# Interface changes in a minibinder against CnrH

The target was the RNA polymerase sigma factor CnrH from Pirellulaceae.

Target sequence: MTFLRDRDLATFEQIVAAHETAVRAFVAVRIDDPFEAHDLAQEVFLLLWRRLEEIDLDQPLRPWLLAVAMNLVRQHRRKSRATPIGGNDGVLELLHDRIDSSDVVDGPVFVALERCLGKLDEAARQLIRWRYEDGLVIREICQRVGSGHSVVTMKLHRLRSLLFDCIQTNTQEAS

Starting minibinder: MSLKEEYEELVELMGRIYKRARELGYSPRERAKLLLLLSIEIQERFGGAGDEFYDDDSFIEPIESA

Predicted structure:
């Protein structure tokens, strides 16, 4: 028992050394208070320790650690402040956990996006189609509209922000 | 790991989600909307924090033309 415990501790310490910086950086960009971010990052590794025997250590651990970190960040945000309906965690979390489901495209976020795209003028919709349906790089779009690189990227940035706000409003009203 | 490396890992995750949607039979238009939603999510997380590494060309997906 003691030998197995010492071996598990050494393994745990190797995992922490390999991943601690990435986990702390992930949490730090999402939690404003550095002391709370530090504590949440520690919680990720406490969960790893408690479940160490359940984890396949021959497989990459970083995706699992970041998923745990995202869950803890979401829980902290709910406790710390009211989260707007349709917050950023909702879309990425839904897609990460649910992409194997055939129901994602019928969900309220996709319905809201379709409605919000319909509110755009034709120039804005064409820009979205070029970037996301046709897969054009920014340089190719610049050539088509006769605008500079920063003009096109600024327009896309503004459209994505507008769509974010619109989707949040439409998913709130649809609920 | 730097903020840039965190951004790059999330963009890679987005690519894996997009590839999985194609395997599941999402239409090209559905995949375009999916890519747009993922790009909105990434922008809300990183667009104000790191102007240098935030790049719209990082969201380029393979065009299904063949």
């Amino acid at each position: 028992m003691t030998f197995l415990r010492d071996r598990d501790l050494a393994t745990f310490e190797q995992i922490v050394a390999a991943h601690e910086t990435a986990v702390r950086a992930f949490v730090a960009v999402r939690i404003d208070d550095p002391f709370e971010a530090h504590d949440l990052a520690q919680e990720v590794f406490l969960l790893l320790w408690r479940r160490l025997e359940e984890i396949d250590l021959d497989q990459p651990l970083r995706p699992w650690l970041l998923a745990v970190a995202m869950n803890l960040v979401r829980q902290h945000r709910r406790k710390s402040r009211a989260t707007p309906i349709g917050g950023n965690d909702g879309v990425l979390e839904l897609l990460h956990d649910r992409i194997d489901s055939s129901d994602v495209v019928d969900g309220p976020v996709f319905v809201a996006l379709e409605r919000c795209l319909g509110k755009l003028d034709e120039a804005a919709r064409q820009l979205i189609r070029w970037r996301y349906e046709d897969g054009l790089v920014i340089r190719e779009i610049c050539q088509r509209v006769g605008s500079g690189h920063s003009v096109v990227t600024m327009k896309l940035h503004r459209l994505r922000s507008l769509l974010f706000d619109c989707i949040q409003t439409n998913t709130q009203e649809a609920s | 790991m730097s903020l840039k490396e965190e951004y790059e890992e999330l963009v890679e995750l987005m690519g894996r989600i997009y590839k999985r949607a194609r395997e599941l039979g999402y239409s090209p238009r559905e995949r375009a909307k999916l890519l747009l939603l993922l790009s909105i999510e990434i922008q809300e997380r990183f667009g104000g924090a790191g102007d240098e590494f935030y790049d719209d060309d990082s969201f380029i997906e393979p065009i299904e033309s063949a």

All structures and effects described here were predicted by computation, and none was measured experimentally.

## The second helix and its flanks

The mutant M1A/E30K/I63T had lower predicted affinity than the starting design. Binder position 30 still lay against target V105 despite its reversed charge, and position 1 remained without a stable partner. T63 lost the contact with target D134, and the binder shifted, parting its D57 from target I138.

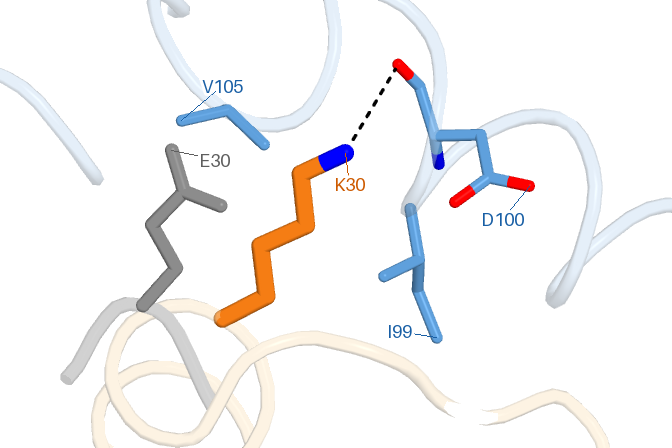
E30K near target I99, D100 and V105, with the old side chain gray, the new one orange and target residues blue. Throughout, dashed lines are the polar contacts of just the one model drawn; only those that persist from model to model count as bonds in the text.

For E6L/L37Q/F59Y, predicted affinity was essentially unchanged, and the starting design was retained. Binder L37 had covered target V109, F110 and L113, whereas the polar glutamine reached only V109. New contacts along the first helix, including those of L6 with target N88 and L92, may have offset this loss.

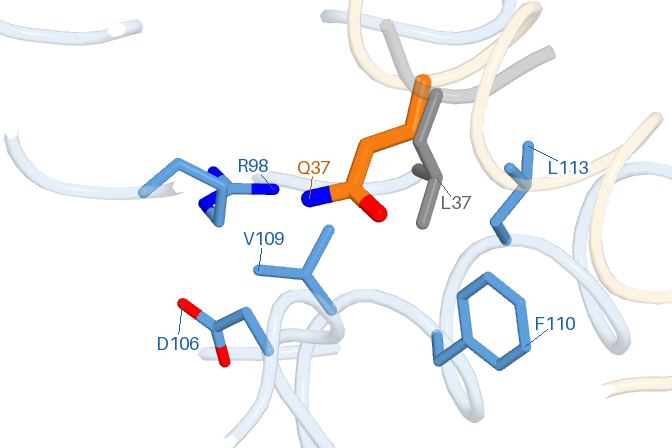
L37Q beside target V109, F110 and L113, with the old binder overlaid on the new pose.

L10M/L34N/I40L lowered predicted affinity. Binder M10 gained target V91 and L95, and L40 kept the isoleucine's partners, target R160, L163 and F164. N34, however, gave up the leucine's packing against target L95 and F110, so a polar amide at this hydrophobic site was a plausible cause.

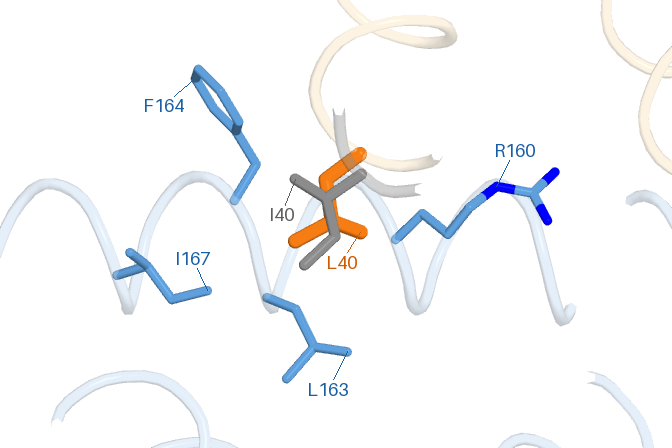
I40L beside target R160, L163 and F164, with the old binder overlaid on the new pose.

Predicted affinity was higher for L10F/Y26W, which became the best design so far. Binder F10 reached target L92, where leucine had made no lasting contact. Y26 had rested only on target V105, but the larger tryptophan also covered I99, V104 and F110. Both rings probably buried more hydrophobic surface, although their contributions were not separated.

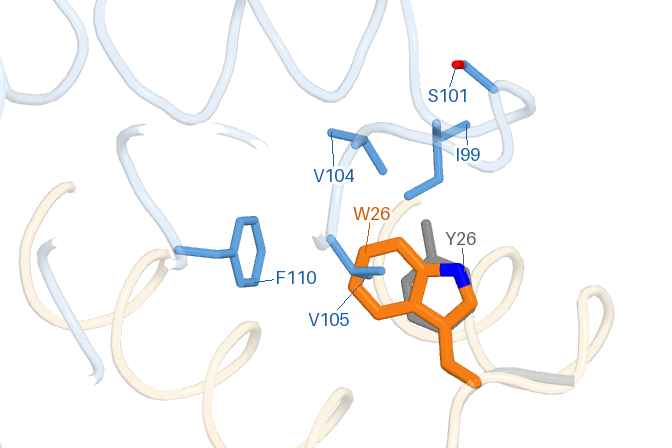
Y26W among target I99, V104, V105 and F110.

Built on that design, A21L/A32V/I40E had far lower predicted affinity. No reliable pose emerged, so the new contacts were unknown. Binder I40 had sat among target I85, R160, L163 and F164, and burying a carboxylate in this largely hydrophobic site may have been costly. Valine might also have crowded target Y132 and E133, which binder A32 had touched.

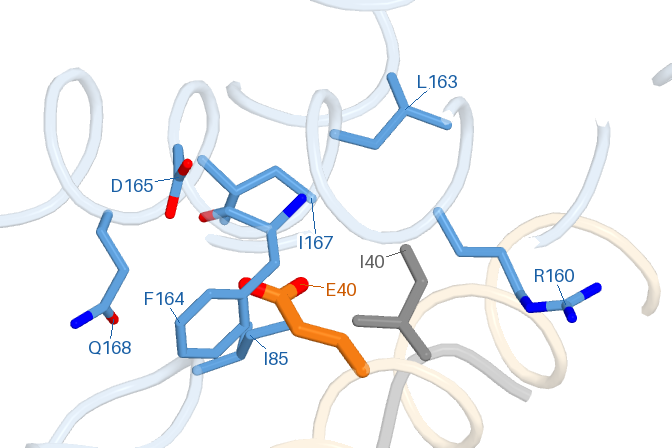
I40E near target I85, R160, L163 and F164, with the mutant overlaid on the earlier pose.

## The target helix around V91, L92 and H96

S2T/L13E/I60Y raised predicted affinity and, carrying L10F/Y26W with it, became the best design so far. Binder E13 preserved the leucine's contact with target L92 and added packing and a hydrogen bond to H96, a pairing suited to glutamate's aliphatic stem and polar tip. Neither T2 nor Y60 held a stable contact, although I60 had touched target R131 and Y132. The pose also shifted, giving binder D51 a salt bridge with target R160, so the gain could not be assigned to E13 alone.

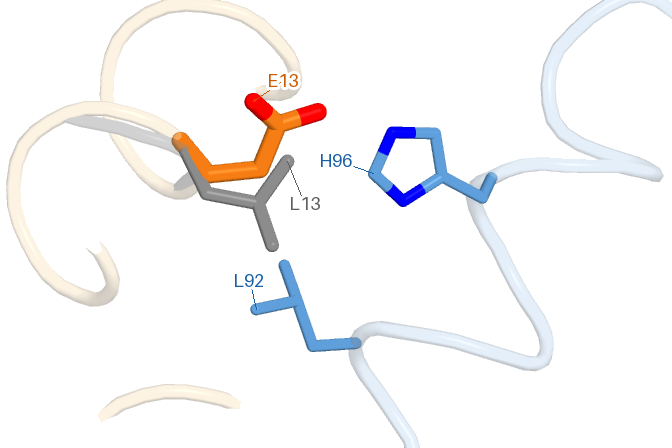
L13E beside target L92 and H96, with the old binder overlaid on the new pose.

Against this new background, E6R/E41I/D56E gave lower predicted affinity. Binder E41 had formed hydrogen bonds to the backbone of target V91 and L92. Isoleucine lay against target I85 and V91, but its side chain could form no such bonds. This loss may have outweighed the new salt bridges from binder E56 to target R131 and R160.

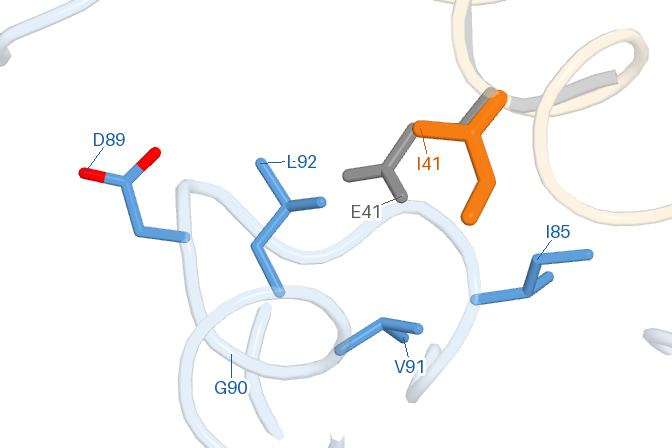
E41I near target I85, G90, V91 and L92.

Predicted affinity also fell with E9A/E41I/E52K. Binder I41 touched only target V91, again without the backbone hydrogen bonds. E52 had packed against target F26 and paired with R30 and R160, and lysine kept none of these contacts, as might be expected of a positive charge facing arginines.

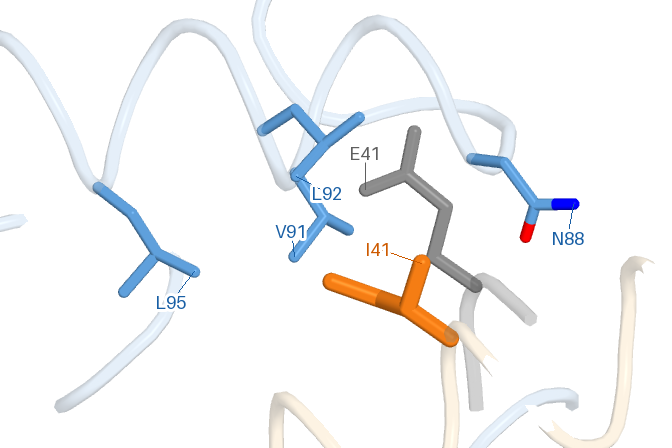
E41I near target V91, L92 and L95, with the old binder overlaid on the new pose.

F10L/L37F/D55G brought a large drop in predicted affinity. Binder L10 still touched target L92, and D55 had been only marginally engaged. F37 kept target V109 but exchanged F110 and L113 for V91 and L95, while binder E13, I17 and L38 lost contacts nearby. The ring may have fitted poorly in the leucine's site, though reversing L10F could also have contributed.

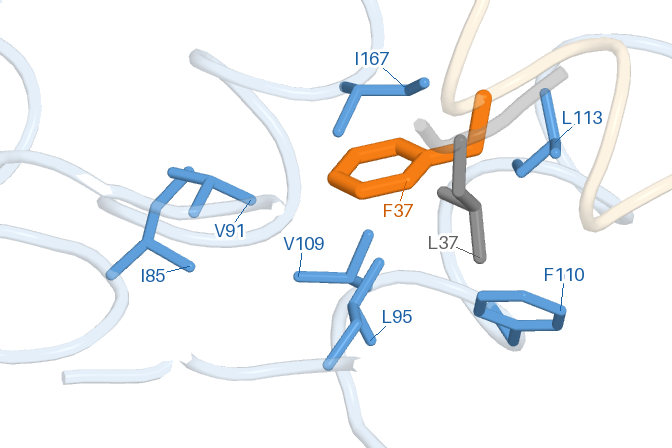
L37F among target V91, L95, V109, F110 and L113.

With E41I/E44A/D56E, predicted affinity was lower than for the best design so far. Binder A44 still met target F164, and E56 gained a salt bridge with target R160. These apparently did not compensate for the missing hydrogen bonds at position 41 and the loss of packing against target Y132 and L113.

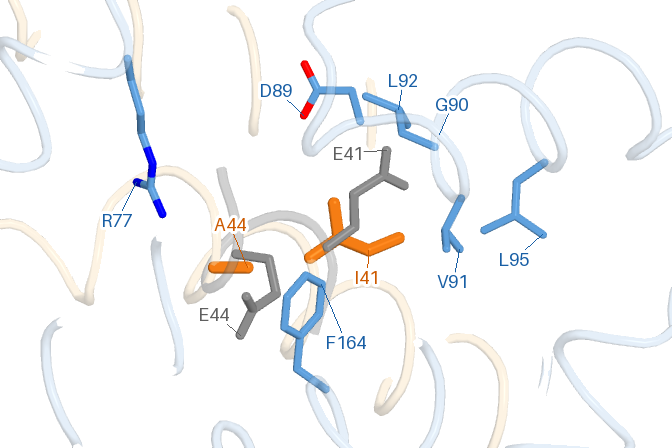
E41I and E44A near target V91, L92 and F164.

E8L/L24A likewise reduced predicted affinity. Binder position 8 had no consistent partner as either residue, while shortening L24 left only a glancing contact with target I99. The binder shifted and its A21 and W26 gained contacts with that isoleucine, but the distant salt bridge between binder D51 and target R160 was lost.

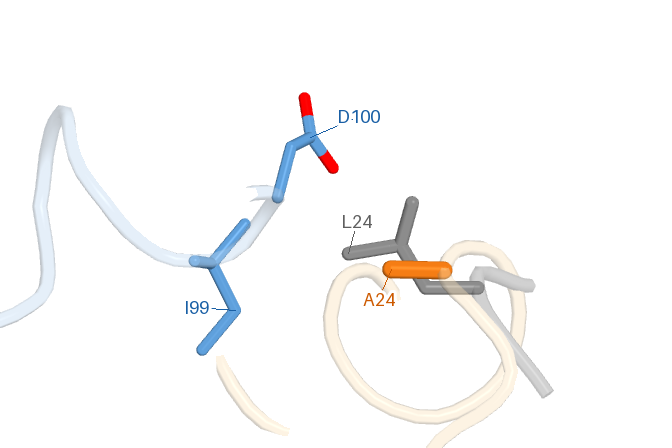
L24A beside target I99 and D100.

The mutant E13F/G47F/F53G showed lower predicted affinity. Binder F13 lay against target L92 and H96 as glutamate had, but lacked the hydrogen bond, which suggested that packing alone was less useful there. Binder positions 47 and 53 had little contact before or after, although exchanging glycine and phenylalanine could have reshaped their loop.

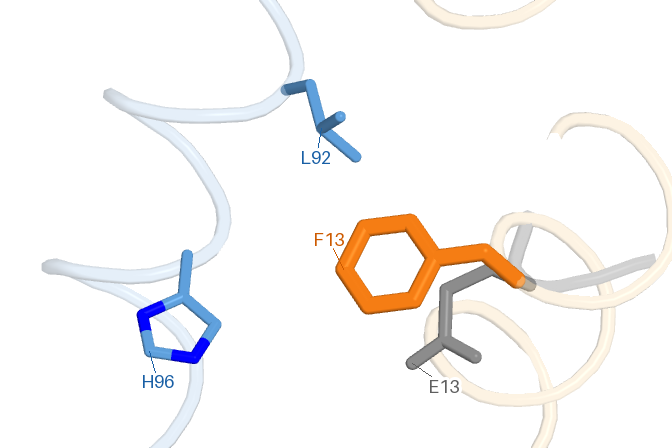
E13F beside target L92 and H96, with the old binder overlaid on the new pose.

E41I/D56E, with no accompanying change, still lowered predicted affinity. Binder E56 bridged to target R131 and R160, but I41 had no stable contact, and binder L37 and L38 lost target L113 and V91, respectively. The decline in every mutant carrying E41I pointed to the value of the glutamate's hydrogen bonds, although that change was never tested alone.

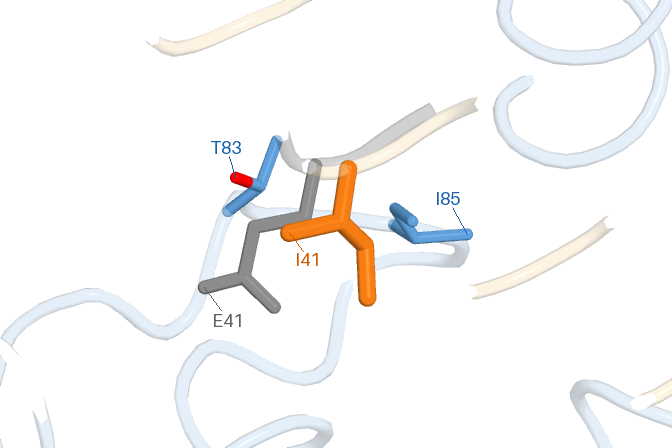
E41I near target T83 and I85, with the old binder overlaid on the new pose.

## The target surface around Y132, R160 and F164

Predicted affinity was lower for R29E/A32M/Q43R. Binder Q43 had hydrogen-bonded to target R160, S161 and the backbone of H157. Arginine lost these bonds and brought a positive charge close to target R160, while R29E replaced a salbridge-forming side chain with a negative charge beside target E114. The added contact of binder M32 with target R129 was apparently too little to offset the likely repulsion.

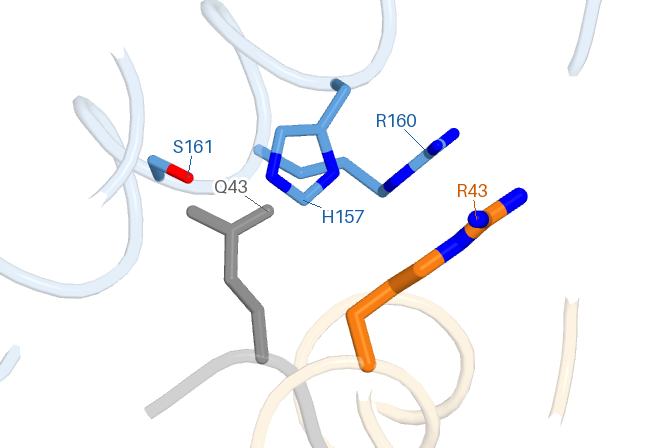
Q43R beside target H157, R160 and S161.

L36I/Q43H/F46D had much lower predicted affinity. The β-branched I36 retained target L113, I128 and Y132 but no longer reached L163. Binder H43 stayed against target H157 and R160 without the glutamine's hydrogen bonds. D46 gained a salt bridge with target R74, but the losses in fit and hydrogen bonding probably dominated.

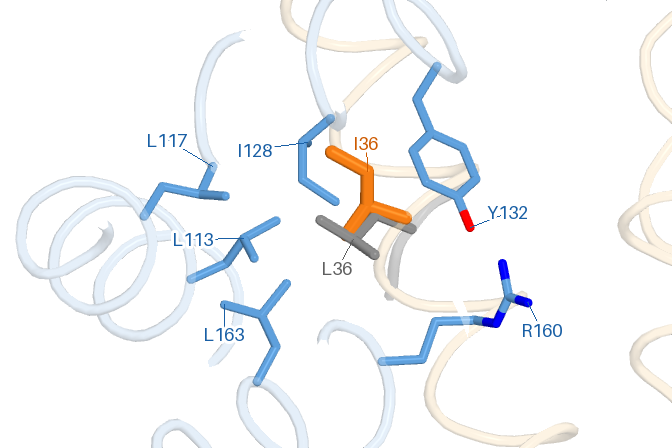
L36I among target L113, I128, Y132 and L163.

E6R/E44A decreased predicted affinity. The direct contacts did not explain this well, since binder position 6 remained unengaged and A44 still touched target F164. The pose shifted, however, with binder D55 replacing D51 as a partner of target R160, and binder A32 leaving target Y132.

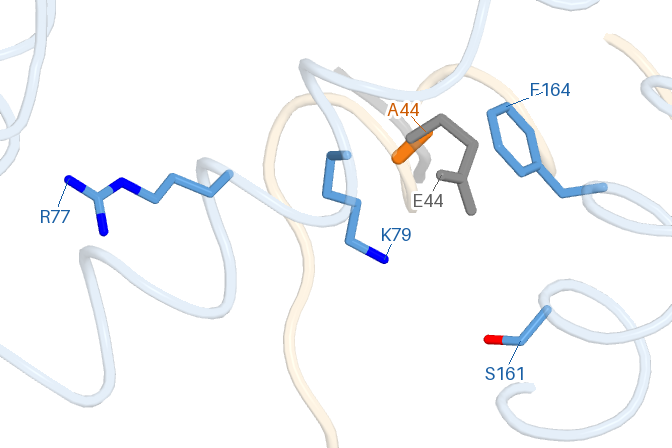
E44A near target R77, S161 and F164.

For E44K/D55E/Y60F, predicted affinity was again lower. Binder K44 kept target F164 and added A82, while positions 55 and 60 had little or no contact in either design. The cost may have been indirect, as binder L38 moved off target V91 and L92, and binder A32 off target Y132.

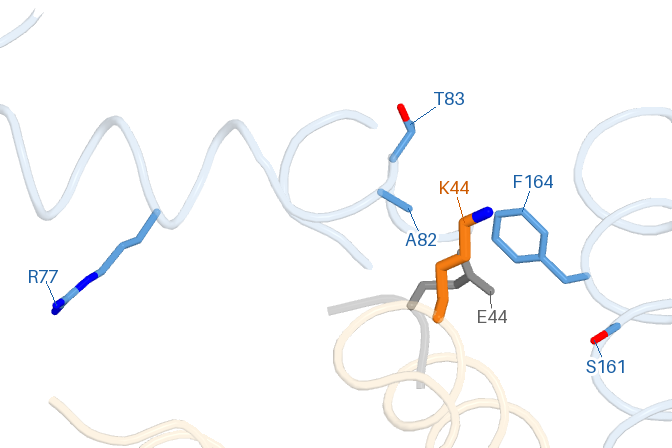
E44K near target R77, A82 and F164.

## The interface as a whole

The best design overall was S2T/L10F/L13E/Y26W/I60Y, which had higher predicted affinity than the start and a confidently modelled interface.

Final sequence: MTLKEEYEEFVEEMGRIYKRARELGWSPRERAKLLLLLSIEIQERFGGAGDEFYDDDSFYEPIESA

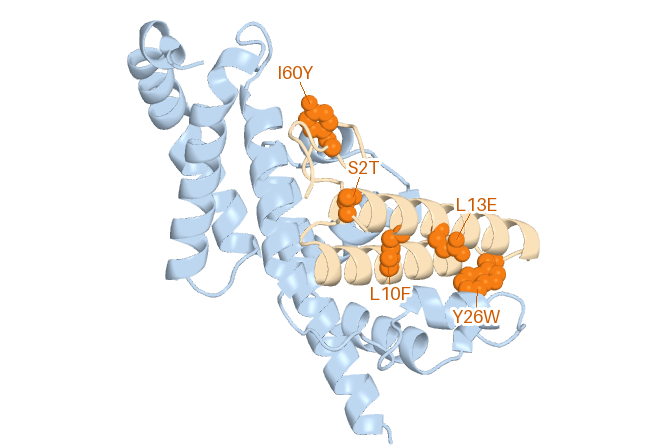
The final complex, with the target pale blue, the binder pale orange and the side chains that differ from the start as orange spheres.

The predictions favored a second helix with a closely fitted aliphatic face: binder L34 against target L95, L36 and L37 around target L113, and I40 against target L163 and F164. Beside it, they favored aromatic F10 on target L92, W26 on the target patch of I99, V104, V105 and F110, and a leucine at binder position 24. The preferred polar groups had specific partners. Binder E13 bonded to target H96, E41 to the target backbone at V91 and L92, and Q43 to target H157, R160 and S161. Binder R29 complemented target E114, and the acidic D51 and E52 complemented target R160.

Because changes were made in groups, these preferences remained inferences. On that basis, the predictions argued against polar residues at binder positions 34 and 40, β-branching at 36, an aromatic ring at 37, loss of the hydrogen bonds at 13, 41 or 43, and charge reversal at 29 or 52, even when new contacts appeared elsewhere.